The target is the small subunit of anthranilate 1,2-dioxygenase from Morganellaceae.

Its sequence: MDDYKIWFTINRLYSLYNKNLDSKILDNWASYFTDDCIYRITSKQNIDNGWDLCFVFCEGKKMLIDRASALSGSIYFRDRVQQRITSNILLTKLEHCGEKILANTETIFTIHESICGQENKLLISGITKDIIEYKSGTALFKERLCICTADIITDSIVYPI

Our starting minibinder: MSRKTIEKRVETIEELIEELRKAARESDNIDSVRLIVYNANGEILGIPDFGFSGISSKQAIRRVLDYVERAFRGQPRVASIKLIIREREN

Modelled complex:
């Protein structure tokens, strides 16, 4: 397996994922994950204190589908523009598991937001620790752990990261 | 008409464990479990969601119980939990 192909496919995954979420059409969000995925959002404070309770914990792809549907219909889904940036993508481990490869990555992310009548602001920043399943030229998130820098989460809790 | 939803609010980890064990005894077709975790001020600390495919209700509930033991016993801020269990459609 060519490591450059794997790296390219992982980078494309992050780019398509962010583009899809910024479009505010959440129908395809869960499609970037495996069926048995785990998706978690927590804070650096929780991690540092050994607190395993997450702001968001979804086990199984259908929980992401349910969350996307709920967000799309929420009265809190206001007219806003968000831009997601993922950077410093570090491939920390490759593990061959038969026909598939599990890739561990670490990234830095930011989400910027503009609400009508307000200046652009940094909504949230942090790091991710992801496990990506690579098989037959495609990459999907098997696990995504998002660790937010700020320990305060607003009532607009948890747009997908 | 075969889909059921069980909703229950509990105030201790022990009550949560008992309700989860009761659900595993009373249902063979648990599809999902959602926990809504509140602090003493009624603010949400987190919403763990569990979806199951291809496993028994006992195995499904065992996974939730394992999470509860890891995440809740070390968490000083938890005051109450809303448990939502959904069963599969036929």

Every structure and binding effect here is a computed prediction, and none is an experimental measurement.

Per the model, our first mutant, I47M with Q75M, probably leaves affinity about where it is. On the binder's third strand, M47 keeps the backbone hydrogen bond to target F55 and adds one to C54. In a loop, M75 still lies against target W51 and also reaches L53. But binder L45 leaves target L53, and binder R77 loses its hydrogen bond to N46, so gains and losses may cancel. The starting sequence remains our working design.

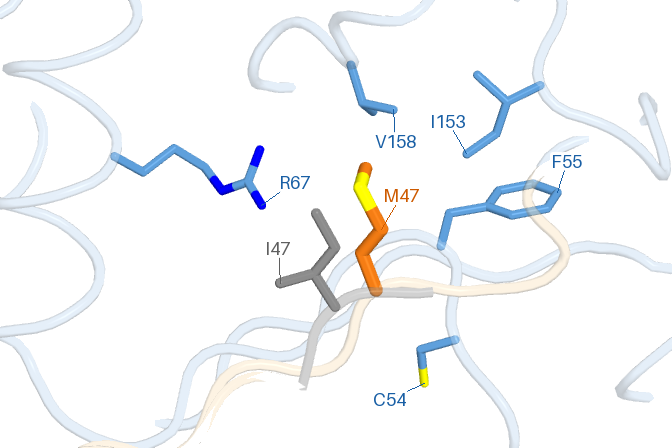
I47M near target C54 and F55, with the old side chain gray, the new one orange and the target's residues blue. In every panel, a dashed line is a polar contact in that particular model; the text counts only contacts that most of the models share.

Consider G46Y with D49I. Relative to the working design, predicted affinity is lowered. Both sit on the third strand, where G46 only grazes target C54 and F55, while D49 pairs its backbone with F57 and E59 and forms a salt bridge with R67. The mutant cannot be placed reliably, so crowding by tyrosine and loss of the charge are only possible causes.

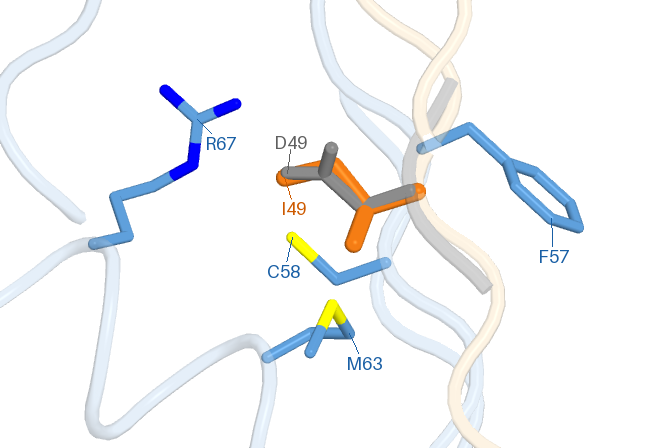
D49I laid onto the earlier design's pose, beside target F57, C58, M63 and R67.

The D49L, F72V form of the binder is predicted to grip the target about as tightly. L49 rests against target R67, but the salt bridge and backbone bonds of the aspartate are gone. On the second helix, the smaller V72 all but lets go of target L53, which binder Y67 and Q75 now touch. Those new contacts may offset the looser strand. We keep neither replacement.

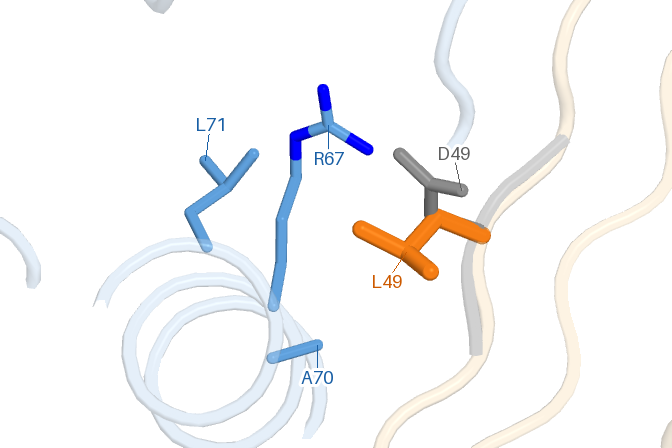
D49L near target R67, A70 and L71, with the old binder laid onto the new pose.

For F52Q with A71W, the computed change in binding is a decrease. Binder F52, on the third strand, scarcely meets target K62, while A71, on the second helix, sits against target D52. Tryptophan may be too bulky for a spot that holds a methyl group, but we have no dependable structure and cannot separate the two replacements.

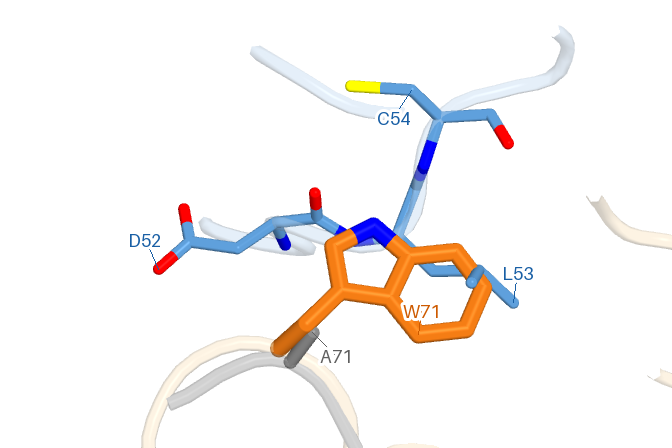
A71W laid onto the earlier design's pose, near target D52, L53 and C54.

According to the model, A71R with Q75Y probably lowers affinity. On paper, arginine could pair with target D52, which A71 touches, and tyrosine could stack on target W51, where Q75 lies. Yet no trustworthy complex emerges to support either idea. Complementary chemistry helps only if the side chains also fit.

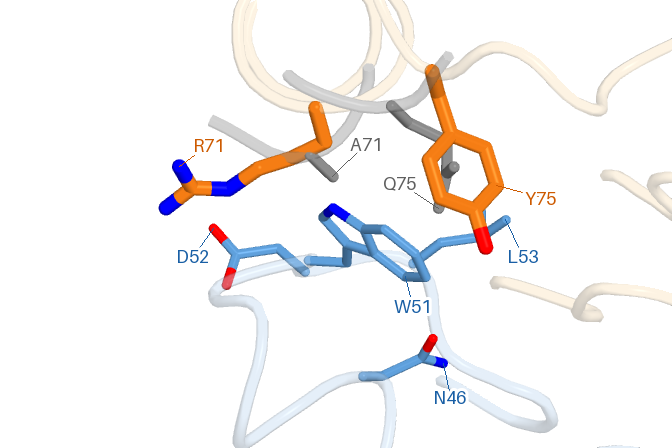
Q75Y and A71R with target N46, W51, D52 and L53.

Now take L45Y with R70E. Against the working design, modelled affinity is reduced. L45, on the third strand, makes a hydrophobic contact with target L53, and R70, on the second helix, just brushes target D52. Glutamate could repel that aspartate, and tyrosine could fit poorly against the leucine, though the mutant's placement is too uncertain to tell.

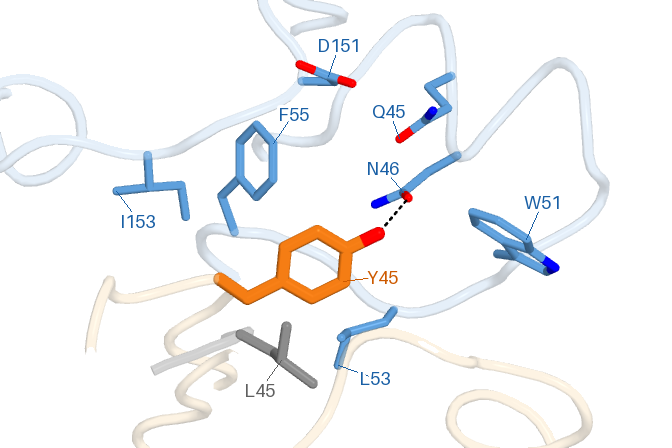
L45Y among target residues including N46, W51, L53 and F55.

The Y67F, Q75S form is expected to hold the target less tightly. Y67, on the second helix, leans on target F57, and Q75 on target W51. Phenylalanine keeps the ring but drops the hydroxyl, while serine may be too short to reach the tryptophan. Without a reliable bound structure, either could be responsible.

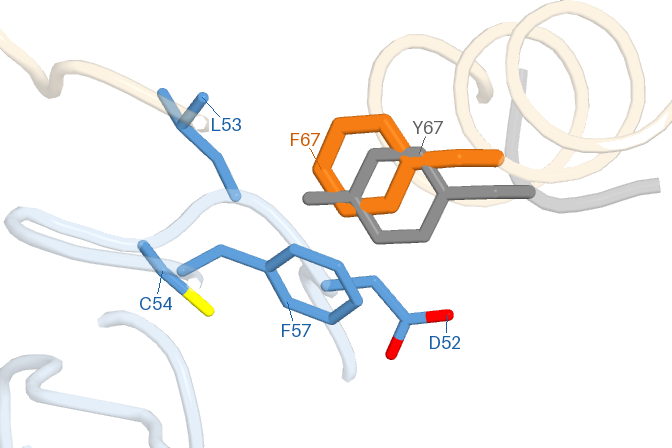
Y67F with target D52, L53, C54 and F57.

The predicted effect of A71Y with G74M is a decrease in binding. Both enlarge small residues: A71 against target D52, and the loop residue G74 at the fringe of target W51. The model finds no convincing arrangement. Three bulky residues at position 71 have now fared poorly, which suggests limited room, although each comes with a second replacement.

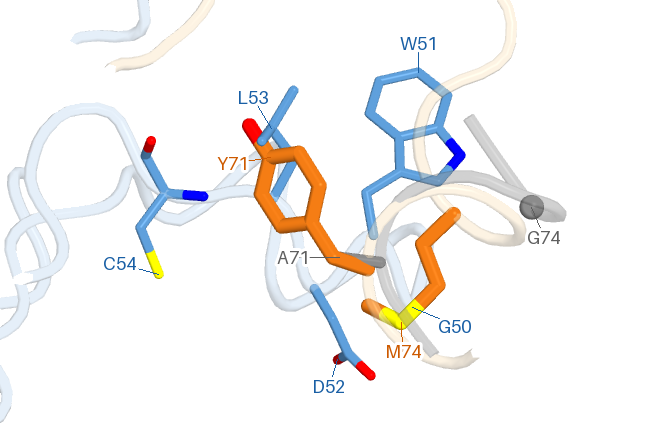
A71Y and G74M laid onto the earlier design's pose, near target W51, D52 and L53.

Per the model, M1H with F72V probably boosts affinity greatly. As before, valine mostly withdraws from target L53 while binder Y67 and Q75 pick it up, but this time the strand keeps its backbone bonds. Perhaps removing the ring lets the helix settle against the target. Position 1 has no lasting target contact with either side chain, yet we cannot rule out its contribution. This mutant becomes the working design.

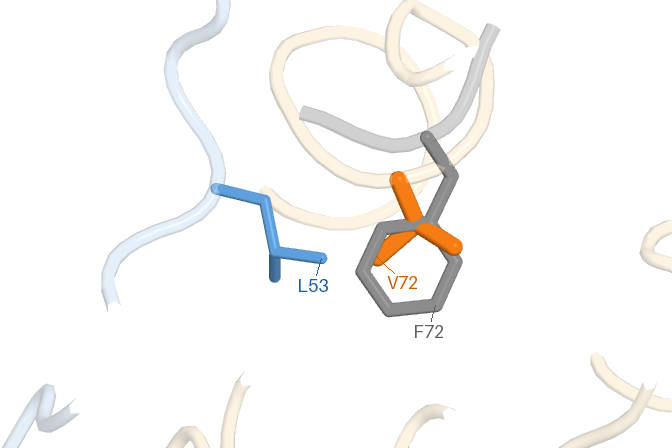
F72V beside target L53.

Consider P48L alone. Relative to the working design, predicted affinity is raised sharply. Both proline and leucine touch target L53 and F57, and binder Y67 actually loses L53, so the contacts do not explain the gain. Proline restricts the backbone and lacks an amide hydrogen, so replacing it may make a more regular third strand. We carry L48 forward.

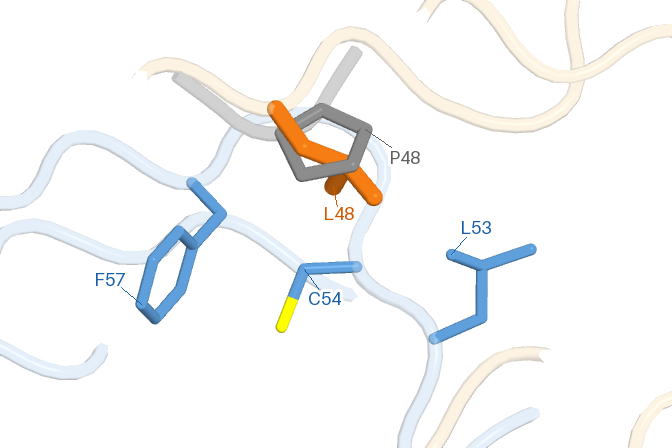
P48L with target L53, C54 and F57.

The H1M, Q75L form is predicted to grip the target far less tightly. Leucine keeps the glutamine's contacts with target W51 and L53, but its loop neighbours P76 and R77 both come off W51. New contacts elsewhere, including a salt bridge from binder D49 to target R67, evidently do not compensate. The loop's lost packing may be the cause, or the return to methionine may matter in a way the contacts do not show.

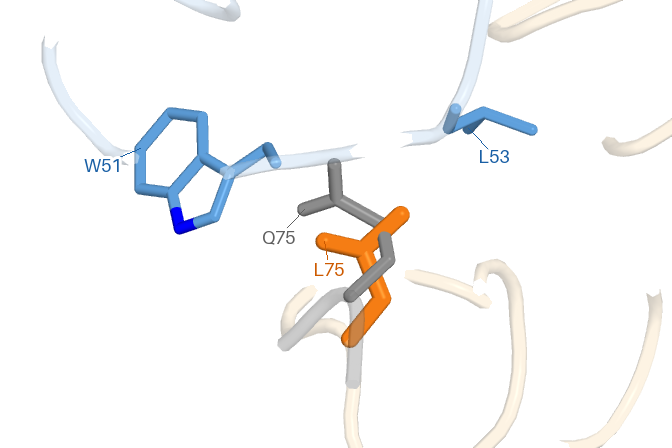
Q75L with target W51 and L53.

For L48F with D49L, the computed change in binding is a large decrease. Locally, little seems amiss: F48 adds target C54 to L53 and F57, and L49 keeps the backbone bonds to F57 and E59. Farther off, binder V37 leaves target L53, and binder P76 and R77 again leave W51. The altered strand may shift the binder enough to disturb that loop.

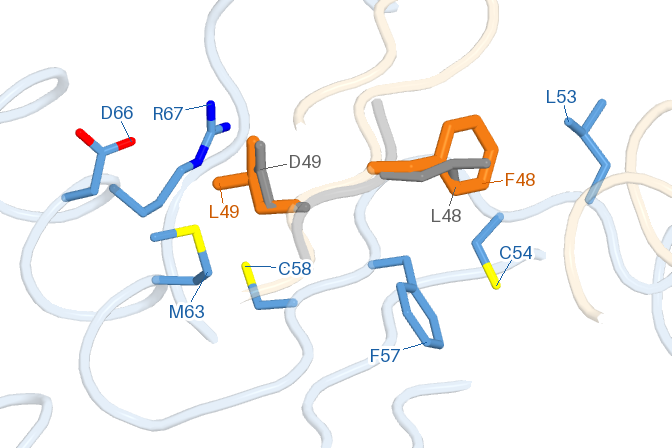
D49L and L48F with target residues including L53, C54, F57 and M63.

By the model's estimate, Y38F with L48A probably improves affinity. Position 38, on the second strand, has no persistent target contact before or after. Alanine keeps target F57 but gives up L53, and the second helix gains contacts: Y67 and A71 with target L53, and R70 with D52. A small residue at 48 may make room for the helix, which would fit the idea that leucine's benefit lies in removing proline. We cannot divide the credit, and both replacements enter the working design.

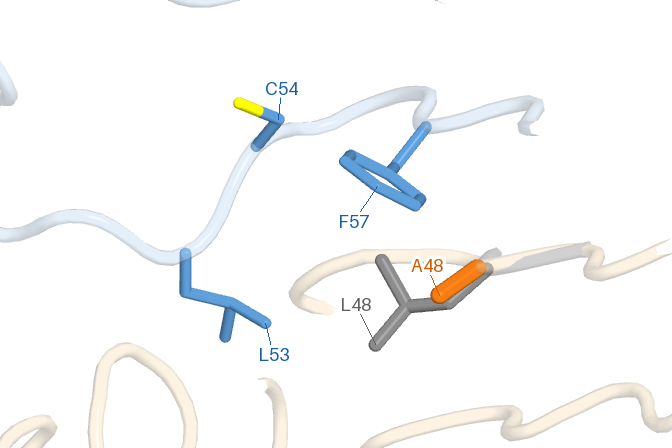
L48A with target L53, C54 and F57.

Next, consider G46F with F50R. Compared with the working design, expected affinity is much lower. G46 originally skims target C54 and F55, and F50 lies against F57 and E59. The mutant binds in a different arrangement, with F46 grazing target V158 and R50 touching F57 but forming no salt bridge with E59. The original strand pairing may not tolerate the added ring at 46, the lost ring at 50, or both.

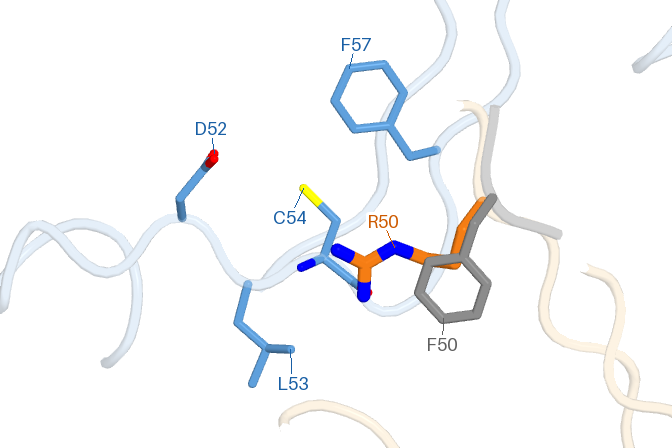
F50R near target D52, L53, C54 and F57, with the old binder laid onto the new pose.

The I47L, A48Q form is modelled as holding the target much less tightly. In the working design, I47 bonds through its backbone to target F55 and F57, and A48 tucks against F57. A longer, polar glutamine may suit that hydrophobic spot poorly, and leucine favors strands less than isoleucine does. Both are inferences, since this mutant yields no reliable complex.

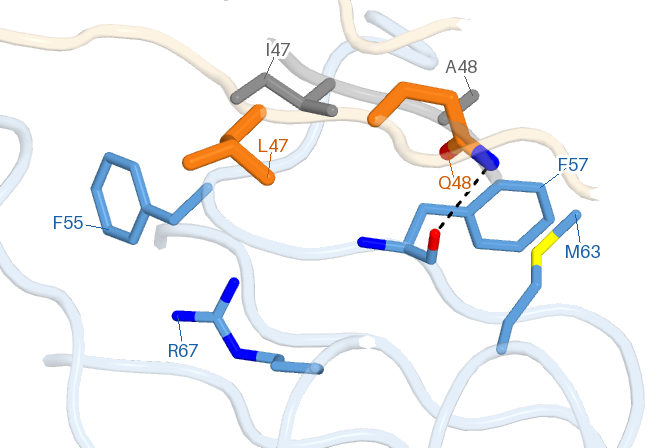
I47L and A48Q with target F55, F57, M63 and R67.

With A48I and D49W, the predicted change in binding is a steep drop. Isoleucine adds target L53, and tryptophan adds target R67 while preserving the backbone bonds. The only contact lost is a backbone hydrogen bond between binder D31 and target K62, which hardly explains so large an effect. More contact need not mean a better fit.

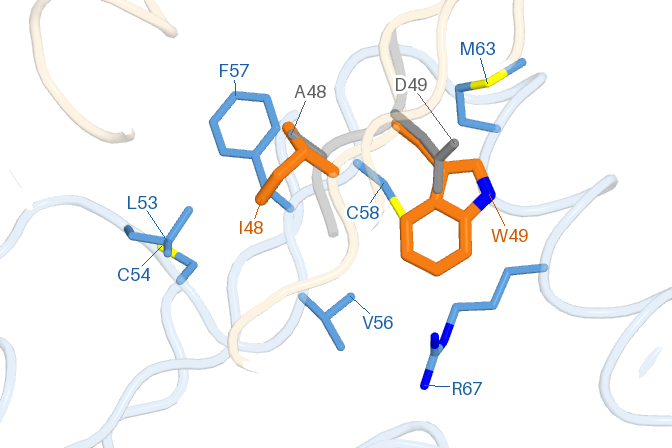
D49W and A48I with target residues including L53, F57, M63 and R67.

Per the model, I47V probably makes little difference to affinity. Valine, branched like isoleucine and similarly suited to a strand, keeps the backbone bonds to target F55 and F57, while binder A71 loses its touch on L53. This position seems to work mainly through its backbone. The working design keeps I47.

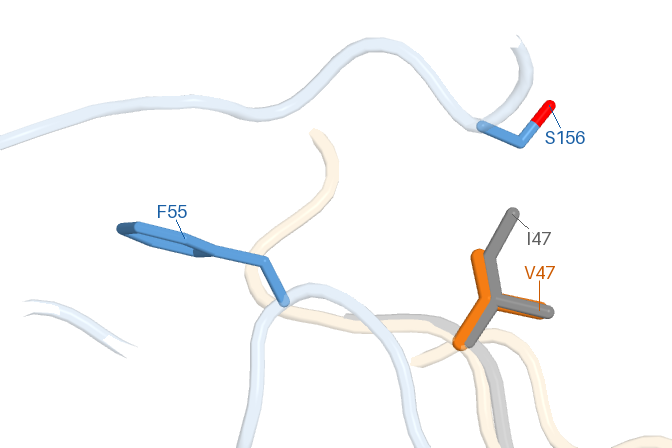
I47V with target F55 and S156.

The best design overall thus carries M1H, Y38F, P48A and F72V, and is predicted to bind far better than the start, with a confidently modelled interface.

Its sequence: HSRKTIEKRVETIEELIEELRKAARESDNIDSVRLIVFNANGEILGIADFGFSGISSKQAIRRVLDYVERAVRGQPRVASIKLIIREREN

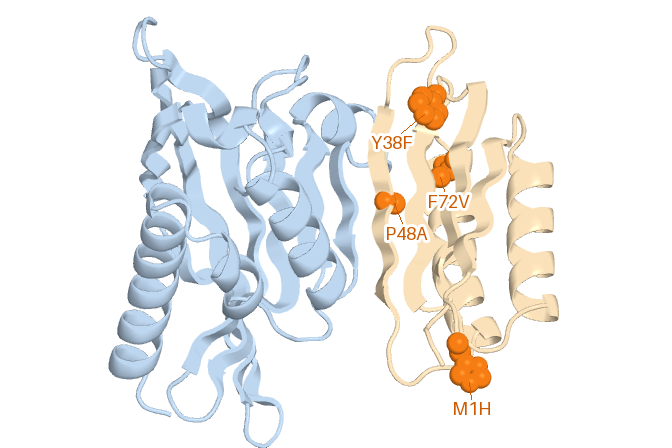
The whole final complex, with the target pale blue, the binder pale orange and the side chains that differ from the start as orange spheres.

So what does this target want? The predictions favor a binder strand that pairs with the target's own, with I47, D49 and G51 bonding through the backbone to target F55, F57 and E59. Isoleucine or valine serves at 47. At 48, the clearest lesson is to avoid proline, and alanine against target F57 appears in the best design. Aspartate stays at 49, where no mutant with a hydrophobic residue comes out ahead, although the final interface lacks its salt bridge.

Around that strand, the predictions favor aromatic F50 and Y67 against target F57, small residues at 71 and 72 near target D52 and L53, and a loop of Q75, P76 and R77 resting on target W51. Binder D31 and R63 supply salt bridges to target K62 and E59, though neither is varied here. H1 and F38 come along with no evident interface role.

The predictions disfavor bulk at 46 and 71, and changes that pull the loop off target W51. Because those warnings come from paired replacements, treat them as tendencies.